# Substitutions in an antibody Fv against a PRC-barrel domain-containing protein

The target is a PRC-barrel domain-containing protein: MARISEFQVKEVVNVENGKLLGHIGDLDVNMTTGKIEHIVIPGAGKMLGLFGRENDVVIPWRNIVRVGDDVILVRFGDGFTGNEGNSES

The starting Fv has a heavy chain (HC) and a light chain (LC), each numbered sequentially: VH: EVQLVESGGGLVQPGRSLRLSCTASGFRFIFHDMDWVRQAPGKGLEWVAEIESESWDYHTEYAESVKGRFTISRDDSKSIVYLQMNSLRTEDTALYYCTRLPGWIRIFTGKVSEDVWGKGTTVTVSS VL: DIQMTQSPSSVSASVGDRVTITCRASQSINNNLNWYQQKPGKAPKLLIYKASNLESGVPSRFSGSGSGTDFTLTISSLQPEDFASYFCQQLLKKPYTFGGGTKVEME

Backbone model:
Amino acid sequence: MARISEFQVKEVVNVENGKLLGHIGDLDVNMTTGKIEHIVIPGAGKMLGLFGRENDVVIPWRNIVRVGDDVILVRFGDGFTGNEGNSES
Amino acid sequence: EVQLVESGGGLVQPGRSLRLSCTASGFRFIFHDMDWVRQAPGKGLEWVAEIESESWDYHTEYAESVKGRFTISRDDSKSIVYLQMNSLRTEDTALYYCTRLPGWIRIFTGKVSEDVWGKGTTVTVSS
Amino acid sequence: DIQMTQSPSSVSASVGDRVTITCRASQSINNNLNWYQQKPGKAPKLLIYKASNLESGVPSRFSGSGSGTDFTLTISSLQPEDFASYFCQQLLKKPYTFGGGTKVEME
């Protein structure tokens, strides 16, 4: 089993646009099952120009495309904010 | 602002059907499990149904009292969760809340996901 | 299904009183218990999660304790805004059953 620390040293890259998001700094863990729900990349929201309410980028576990030796590839879209900010349906 | 708004309640005769809708706004709806909780007049809370996010293949679960009669579904493109209620009985009379229950803890900060409740929509099943 | 038994069903109390509400699970739920406050005409609101952790913005006069099957919500010094109904909910496994509720009312 891979340790969380092995994931935290890797660079997280968004496959949608090639942007470097940073490193995993936190995890959201399901209260009932104990499974990882999201990875959290602190401060990456500021670099992406997201709203000032949240500086962290939160990525669902299922959106991890590939875990390489040095890089974690994720699929991250910034268009889903409920009914607001959705440009695609 | 984070909001859930229920609609579709009303007065119906036993054996009939209703469809409730719940429109979500102000949060990333597609990442969350969504629940219905009901409260009969003067009574306590009863968990009714849940539909999980796409990450969990939209798995559904129901209270035994409604299993086979109620169906929960969601439309992620519209941020709506539905409750189809068939073969309604007088004991289904209640205020129906749409809710996002607390589902995860952010490990290193210890923050729990915030619960969100609508104001509810009233279903009355009476002859 | 995990049955949640909550007691008392109601309590009459005065401002300043210590109020204790209990909740018992039909099988061990470890610490997978939430407490909710519901004021008249309003939706419930999370008060305590994982048996003993206060939700953000909840006054420190509220506390939760217990694990396994026996859980307690305590209001150390009742305030006027605390007259409400309180519900426990287990979240170990679906269906996520609630206790029957406790109405805290003015004596």

All structures and outcomes described here are predictions from a structural model, plausible but untested by experiment.

## Round 1: HC F27N+P102L

HC Phe27, in CDR-H1, has no consistent target contact, and HC Pro102, in CDR-H3, only grazes target Met31. Replacing both is predicted to be severely damaging, and no reliable bound arrangement emerges. Direct contacts do not explain the loss. Either residue may support the shape of its loop, but their effects cannot be separated.

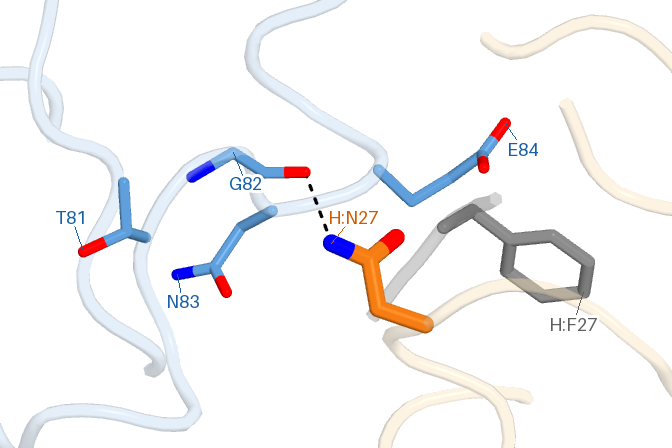
HC F27N near target Thr81, Gly82, Asn83 and Glu84, with the old side chain gray, the new one orange and target residues blue. Each close-up shows one of several predicted models, with close polar atoms joined by dashes; the text goes by what most predictions agree on, which may be fewer bonds.

## Round 2: HC F31I

HC Phe31, in CDR-H1, rests against target Pro60. With isoleucine here, predicted binding is greatly improved, and the variant becomes the parent.

HC Ile31 touches both Val58 and Pro60 on a target strand, and the Fv shifts. HC Arg28 now meets target Phe76 and HC Arg106 gains a salt bridge to target Asp56, while HC Trp56 leaves target Lys35. The smaller, branched side chain probably fits this nonpolar patch better, letting neighbouring loops settle.

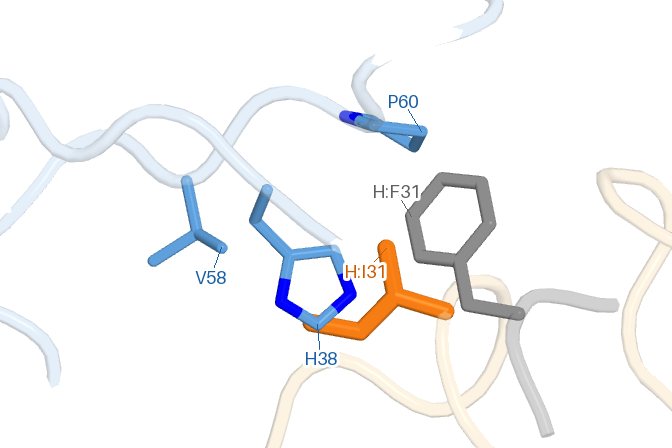
HC F31I beside target His38, Val58 and Pro60.

## Round 3: HC R106Y

HC Arg106, in CDR-H3, lies against target Asp26, Asp28 and Val40 and forms salt bridges with target Asp28 and Asp56. Tyrosine sharply reduces predicted binding, so the parent stays. The variant cannot be placed on the target with confidence, probably because a neutral ring cannot replace a positive charge among clustered carboxylates.

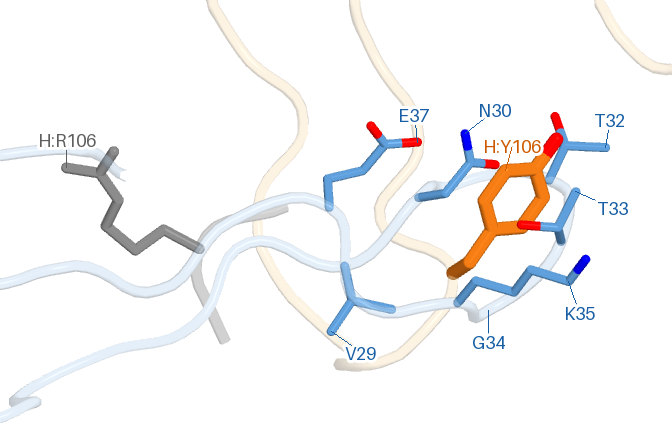
HC R106Y overlaid on the parent's pose, with target Val29, Asn30, Thr32, Lys35 and Glu37 among the residues drawn.

## Round 4: HC F108L

In CDR-H3, HC Phe108 covers target Gly25 and Asp26, and its backbone hydrogen-bonds to that aspartate. Leucine is predicted to be tolerated, but is not adopted. It keeps the bond and touches target Ile4 and Asp26, while HC Arg106 loses its packing against target Asp28. The backbone may matter more here than the aromatic ring.

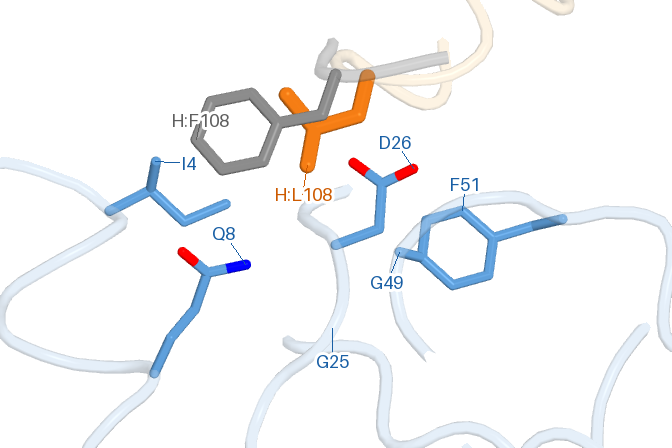
HC F108L with target Ile4, Gln8, Gly25, Asp26, Gly49 and Phe51.

## Round 5: HC R28M

HC Arg28, in CDR-H1, hydrogen-bonds to the backbone of target Val58 and leans on target Phe76 and Phe80. Predicted binding is unchanged with methionine, and the parent is kept. The Fv repositions, with HC Met28 against target Val58 and HC Ile31 reaching target His38. The arginine's contacts appear replaceable.

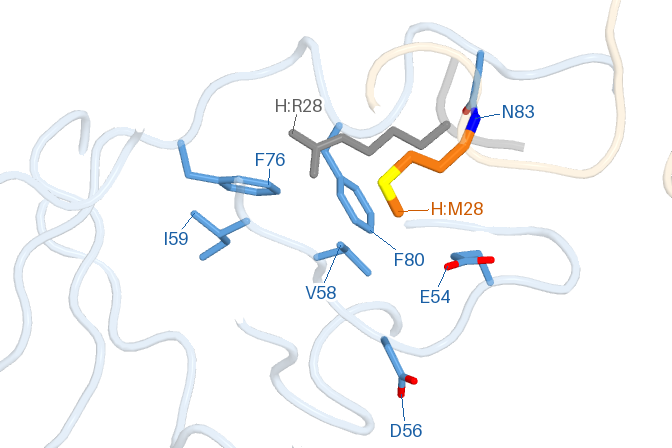
HC R28M amid target residues including Val58, Phe76 and Phe80.

## Round 6: HC R28K+I31R

Both positions lie in CDR-H1, where HC Arg28 contacts target Val58, Phe76 and Phe80, and HC Ile31 sits on target Val58 and Pro60. The pair is predicted to be highly damaging and is dropped. No credible complex is obtained. A long, charged arginine may suit the nonpolar patch poorly, although the lysine could also contribute.

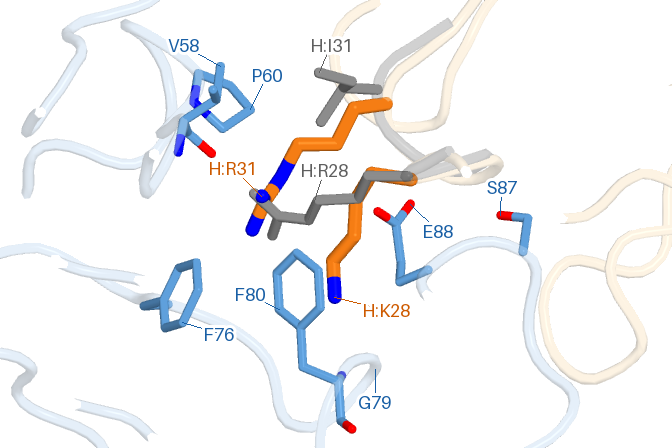
HC R28K+I31R overlaid on the parent's pose, near target Val58, Pro60, Phe76 and Phe80.

## Round 7: LC N34L

LC Asn34, in CDR-L1, makes only glancing contact with target Met31. Leucine leaves predicted binding unchanged and is not carried forward. It remains just as peripheral, so its added hydrophobicity probably finds little to bury. The Fv shifts and loses the hydrogen bonds from the HC Thr109 backbone to target Asp26 and from LC Lys50 to the target Met31 backbone, at no evident net cost.

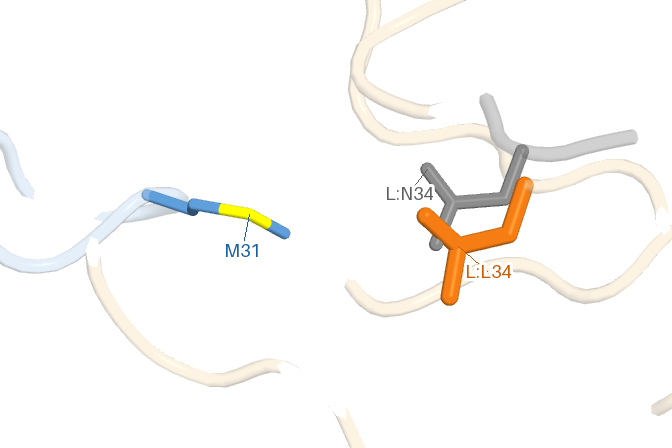
LC N34L beside target Met31.

## Round 8: HC W56K+F108K

HC Trp56, in CDR-H2, hydrogen-bonds to target Glu37, while HC Phe108 lies over target Gly25 and Asp26. Introducing both lysines is predicted to be advantageous, and this variant becomes the parent.

HC Lys56 forms a salt bridge with target Glu37. HC Lys108 keeps the packing and backbone bond to target Asp26 and adds a hydrogen bond to the target Gly25 backbone. HC Arg106 no longer packs against target Asp28, and HC Thr109 loses its bond to target Asp26. Added positive charge plausibly complements this acidic surface, but the gain belongs to the pair.

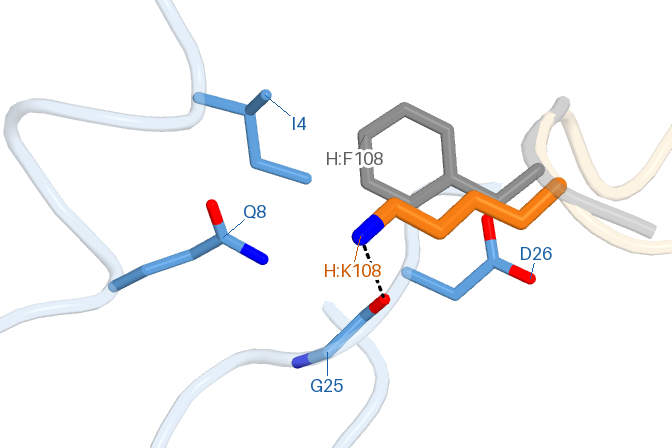
HC F108K with target Ile4, Gln8, Gly25 and Asp26.

## Round 9: HC I107V + LC K50R

HC Ile107, in CDR-H3, bonds through its backbone to target Asp26 and Leu27 and rests on target Leu27 and Val29. LC Lys50, in CDR-L2, touches target Met31 and hydrogen-bonds to its backbone. Together the substitutions are predicted to be tolerated, and the parent stands. HC Val107 preserves the isoleucine's contacts, while LC Arg50 stays against target Met31 without the hydrogen bond. Similar side-chain chemistry probably explains the even result.

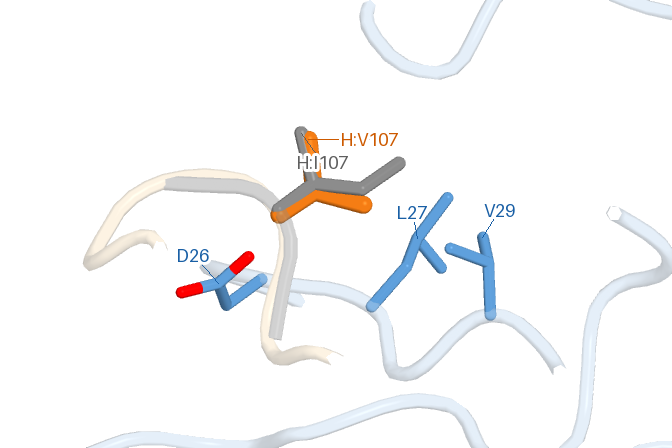
HC I107V against target Asp26, Leu27 and Val29.

## Round 10: HC I107W

A much larger side chain now replaces HC Ile107 where it meets target Leu27 and Val29. Predicted binding is unchanged, so isoleucine stays. The Fv adjusts, and HC Trp107 touches target Ile4 and Leu27 with its backbone bonds intact, while HC Lys108 settles against target Gly25. This site seems to accept hydrophobic residues of quite different sizes.

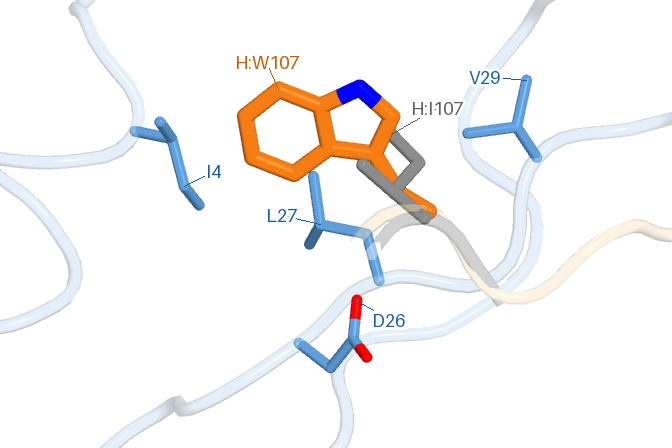
HC I107W with target Ile4, Asp26, Leu27 and Val29.

## Round 11: HC R28K+I105Y

In this parent, HC Arg28 hydrogen-bonds to the backbones of target Val58 and Gly77 and touches target Phe76. HC Ile105, in CDR-H3, pairs backbone to backbone with target Val29 and contacts target Met31. Predicted binding is reduced, and the variant is set aside.

HC Lys28 trades the arginine's contacts for one with target Glu84. HC Tyr105 retains the isoleucine's interactions and adds packing against target Val29. The lost CDR-H1 contacts or the tyrosine's bulk could be responsible, and the structure does not settle which.

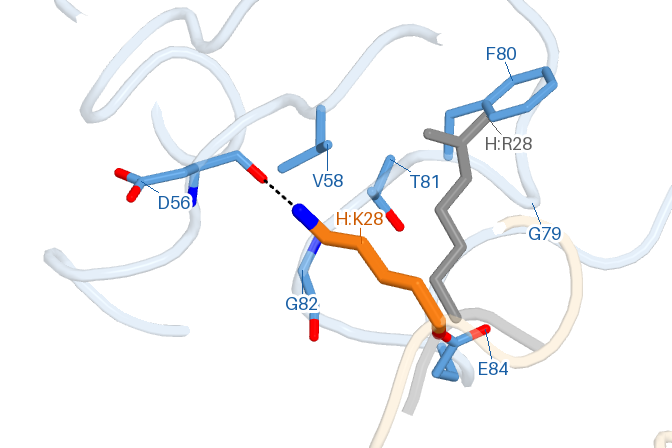
HC R28K amid target residues including Val58, Phe80 and Glu84.

## Round 12: HC R28T+W104Y

HC Arg28 contacts target Val58, Phe76 and Gly77. HC Trp104, in CDR-H3, lies against target Asp28 and His38 and hydrogen-bonds to the aspartate. The double substitution is predicted to be tolerated, without displacing the parent.

HC Tyr104 keeps the packing but loses the hydrogen bond, and HC Thr28, Ile30 and Ile31 all touch target Phe80. An aromatic ring may suffice at HC 104, or the new CDR-H1 contacts may offset a loss.

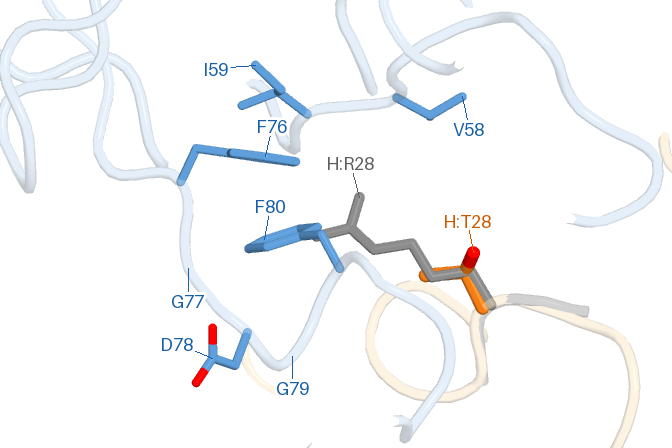
HC R28T near target Val58, Phe76, Gly77 and Phe80.

## Round 13: HC D57W+R106L

HC Asp57, in CDR-H2, forms a salt bridge with target Arg62, as HC Arg106 does with target Asp28 and Asp56. Predicted binding is greatly reduced, and the parent is retained. No dependable pose is found. Both replacements are uncharged, so lost charge pairing is the likely cause. This agrees with round 3, though it leaves the separate worth of HC Asp57 unknown.

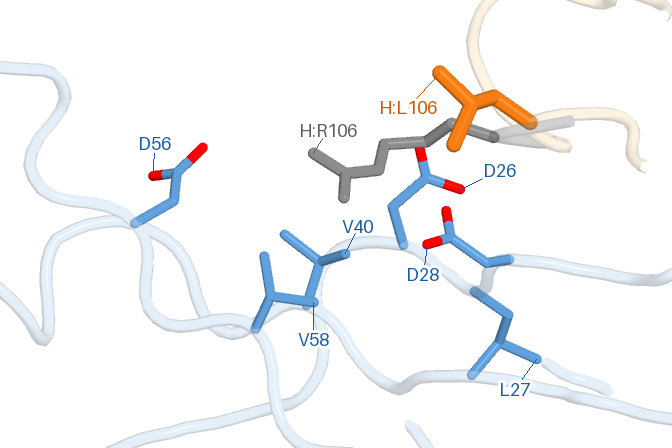
HC R106L facing target Asp26, Leu27, Asp28, Val40, Asp56 and Val58.

## Round 14: HC R28N

A short, neutral amide replaces HC Arg28, which reaches target Val58, Phe76 and Gly77. The change is predicted to be tolerated, and the parent remains. HC Asn28 gives up those contacts and instead bonds through its backbone to target Glu54. As with methionine, the position appears not to need a positive charge.

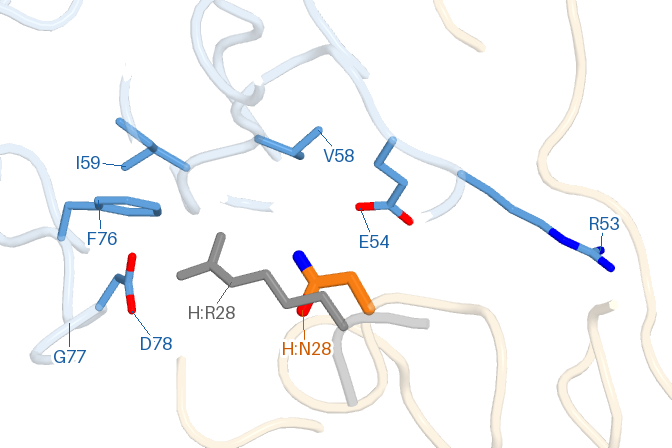
HC R28N near target Glu54, Val58, Phe76 and Gly77.

## Round 15: HC S55R+R106S

HC Ser55, in CDR-H2, touches target Pro60 and bonds through its backbone to target Arg62. HC Arg106 engages target Asp26, Asp28, Val40 and Asp56. The exchange is predicted to be severely damaging and is discarded, with no trustworthy complex to inspect.

Net charge is conserved, which suggests that the location of the charge matters. Serine cannot form salt bridges with the aspartates, and HC Arg55 may also be repelled by target Arg62.

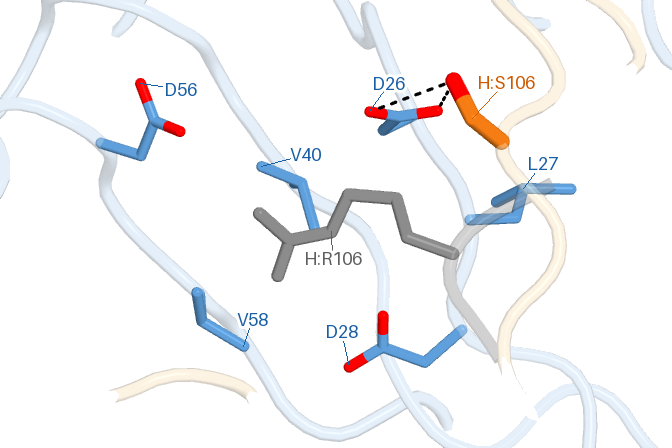
HC R106S with target Asp26, Leu27, Asp28, Val40, Asp56 and Val58.

## Round 16: HC G103Q+K108F

In CDR-H3, HC Gly103 shares a backbone hydrogen bond with target Met31, and HC Lys108 bonds to target Gly25 and Asp26. Predicted binding is unchanged, and neither substitution is kept.

HC Gln103 preserves the backbone bond, and HC Phe108 again covers target Gly25 and Asp26. HC Pro102 gains contact with target Met31, and HC Thr109 recovers its bond to target Asp26. Lysine thus seems dispensable at HC 108, but the accompanying glutamine prevents assigning the round 8 gain to W56K alone.

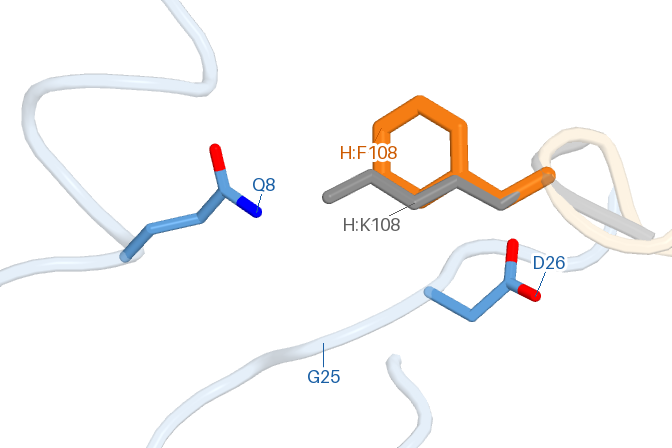
HC K108F beside target Gln8, Gly25 and Asp26.

## The resulting design

The best design is the parent established in round 8. It carries HC F31I+W56K+F108K with an unaltered LC, and its predicted binding is greatly improved over the start.

Its sequence is: VH: EVQLVESGGGLVQPGRSLRLSCTASGFRFIIHDMDWVRQAPGKGLEWVAEIESESKDYHTEYAESVKGRFTISRDDSKSIVYLQMNSLRTEDTALYYCTRLPGWIRIKTGKVSEDVWGKGTTVTVSS VL: DIQMTQSPSSVSASVGDRVTITCRASQSINNNLNWYQQKPGKAPKLLIYKASNLESGVPSRFSGSGSGTDFTLTISSLQPEDFASYFCQQLLKKPYTFGGGTKVEME

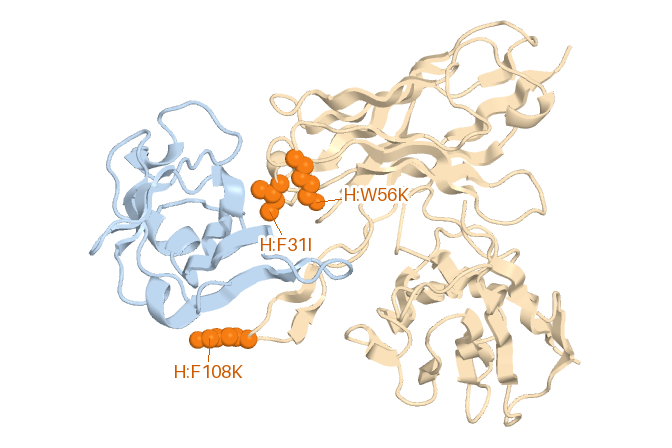
The whole final complex, with the target pale blue, the Fv pale orange and side chains that differ from the start as orange spheres.

## What this target wants from a binder

The predictions favor a CDR-H3 that runs along the target from Gly25 to Met31, held by backbone hydrogen bonds from HC 103, 105, 107 and 108. HC Val112 and LC Tyr49 and Lys50 gather around target Met31, while LC Asn32 and Leu91 meet target Thr32.

Among side chains, they favor arginine at HC 106, paired with target Asp28 and Asp56, and a compact hydrophobic residue, isoleucine, at HC 31 against target Val58 and Pro60. Lysines at HC 56 and 108, near target Glu37 and Asp26, are favored as a pair, and HC Asp57 complements target Arg62. There is more latitude at HC 28 (arginine, methionine, threonine or asparagine), HC 104 (tryptophan or tyrosine), HC 107 (small or large hydrophobic residues) and HC 108 itself.

Above all, the predictions argue against replacing HC Arg106, since every variant lacking it fares far worse. They also disfavor HC F27N+P102L, R28K+I31R and, less strongly, R28K+I105Y, although no single substitution in those pairs can be blamed.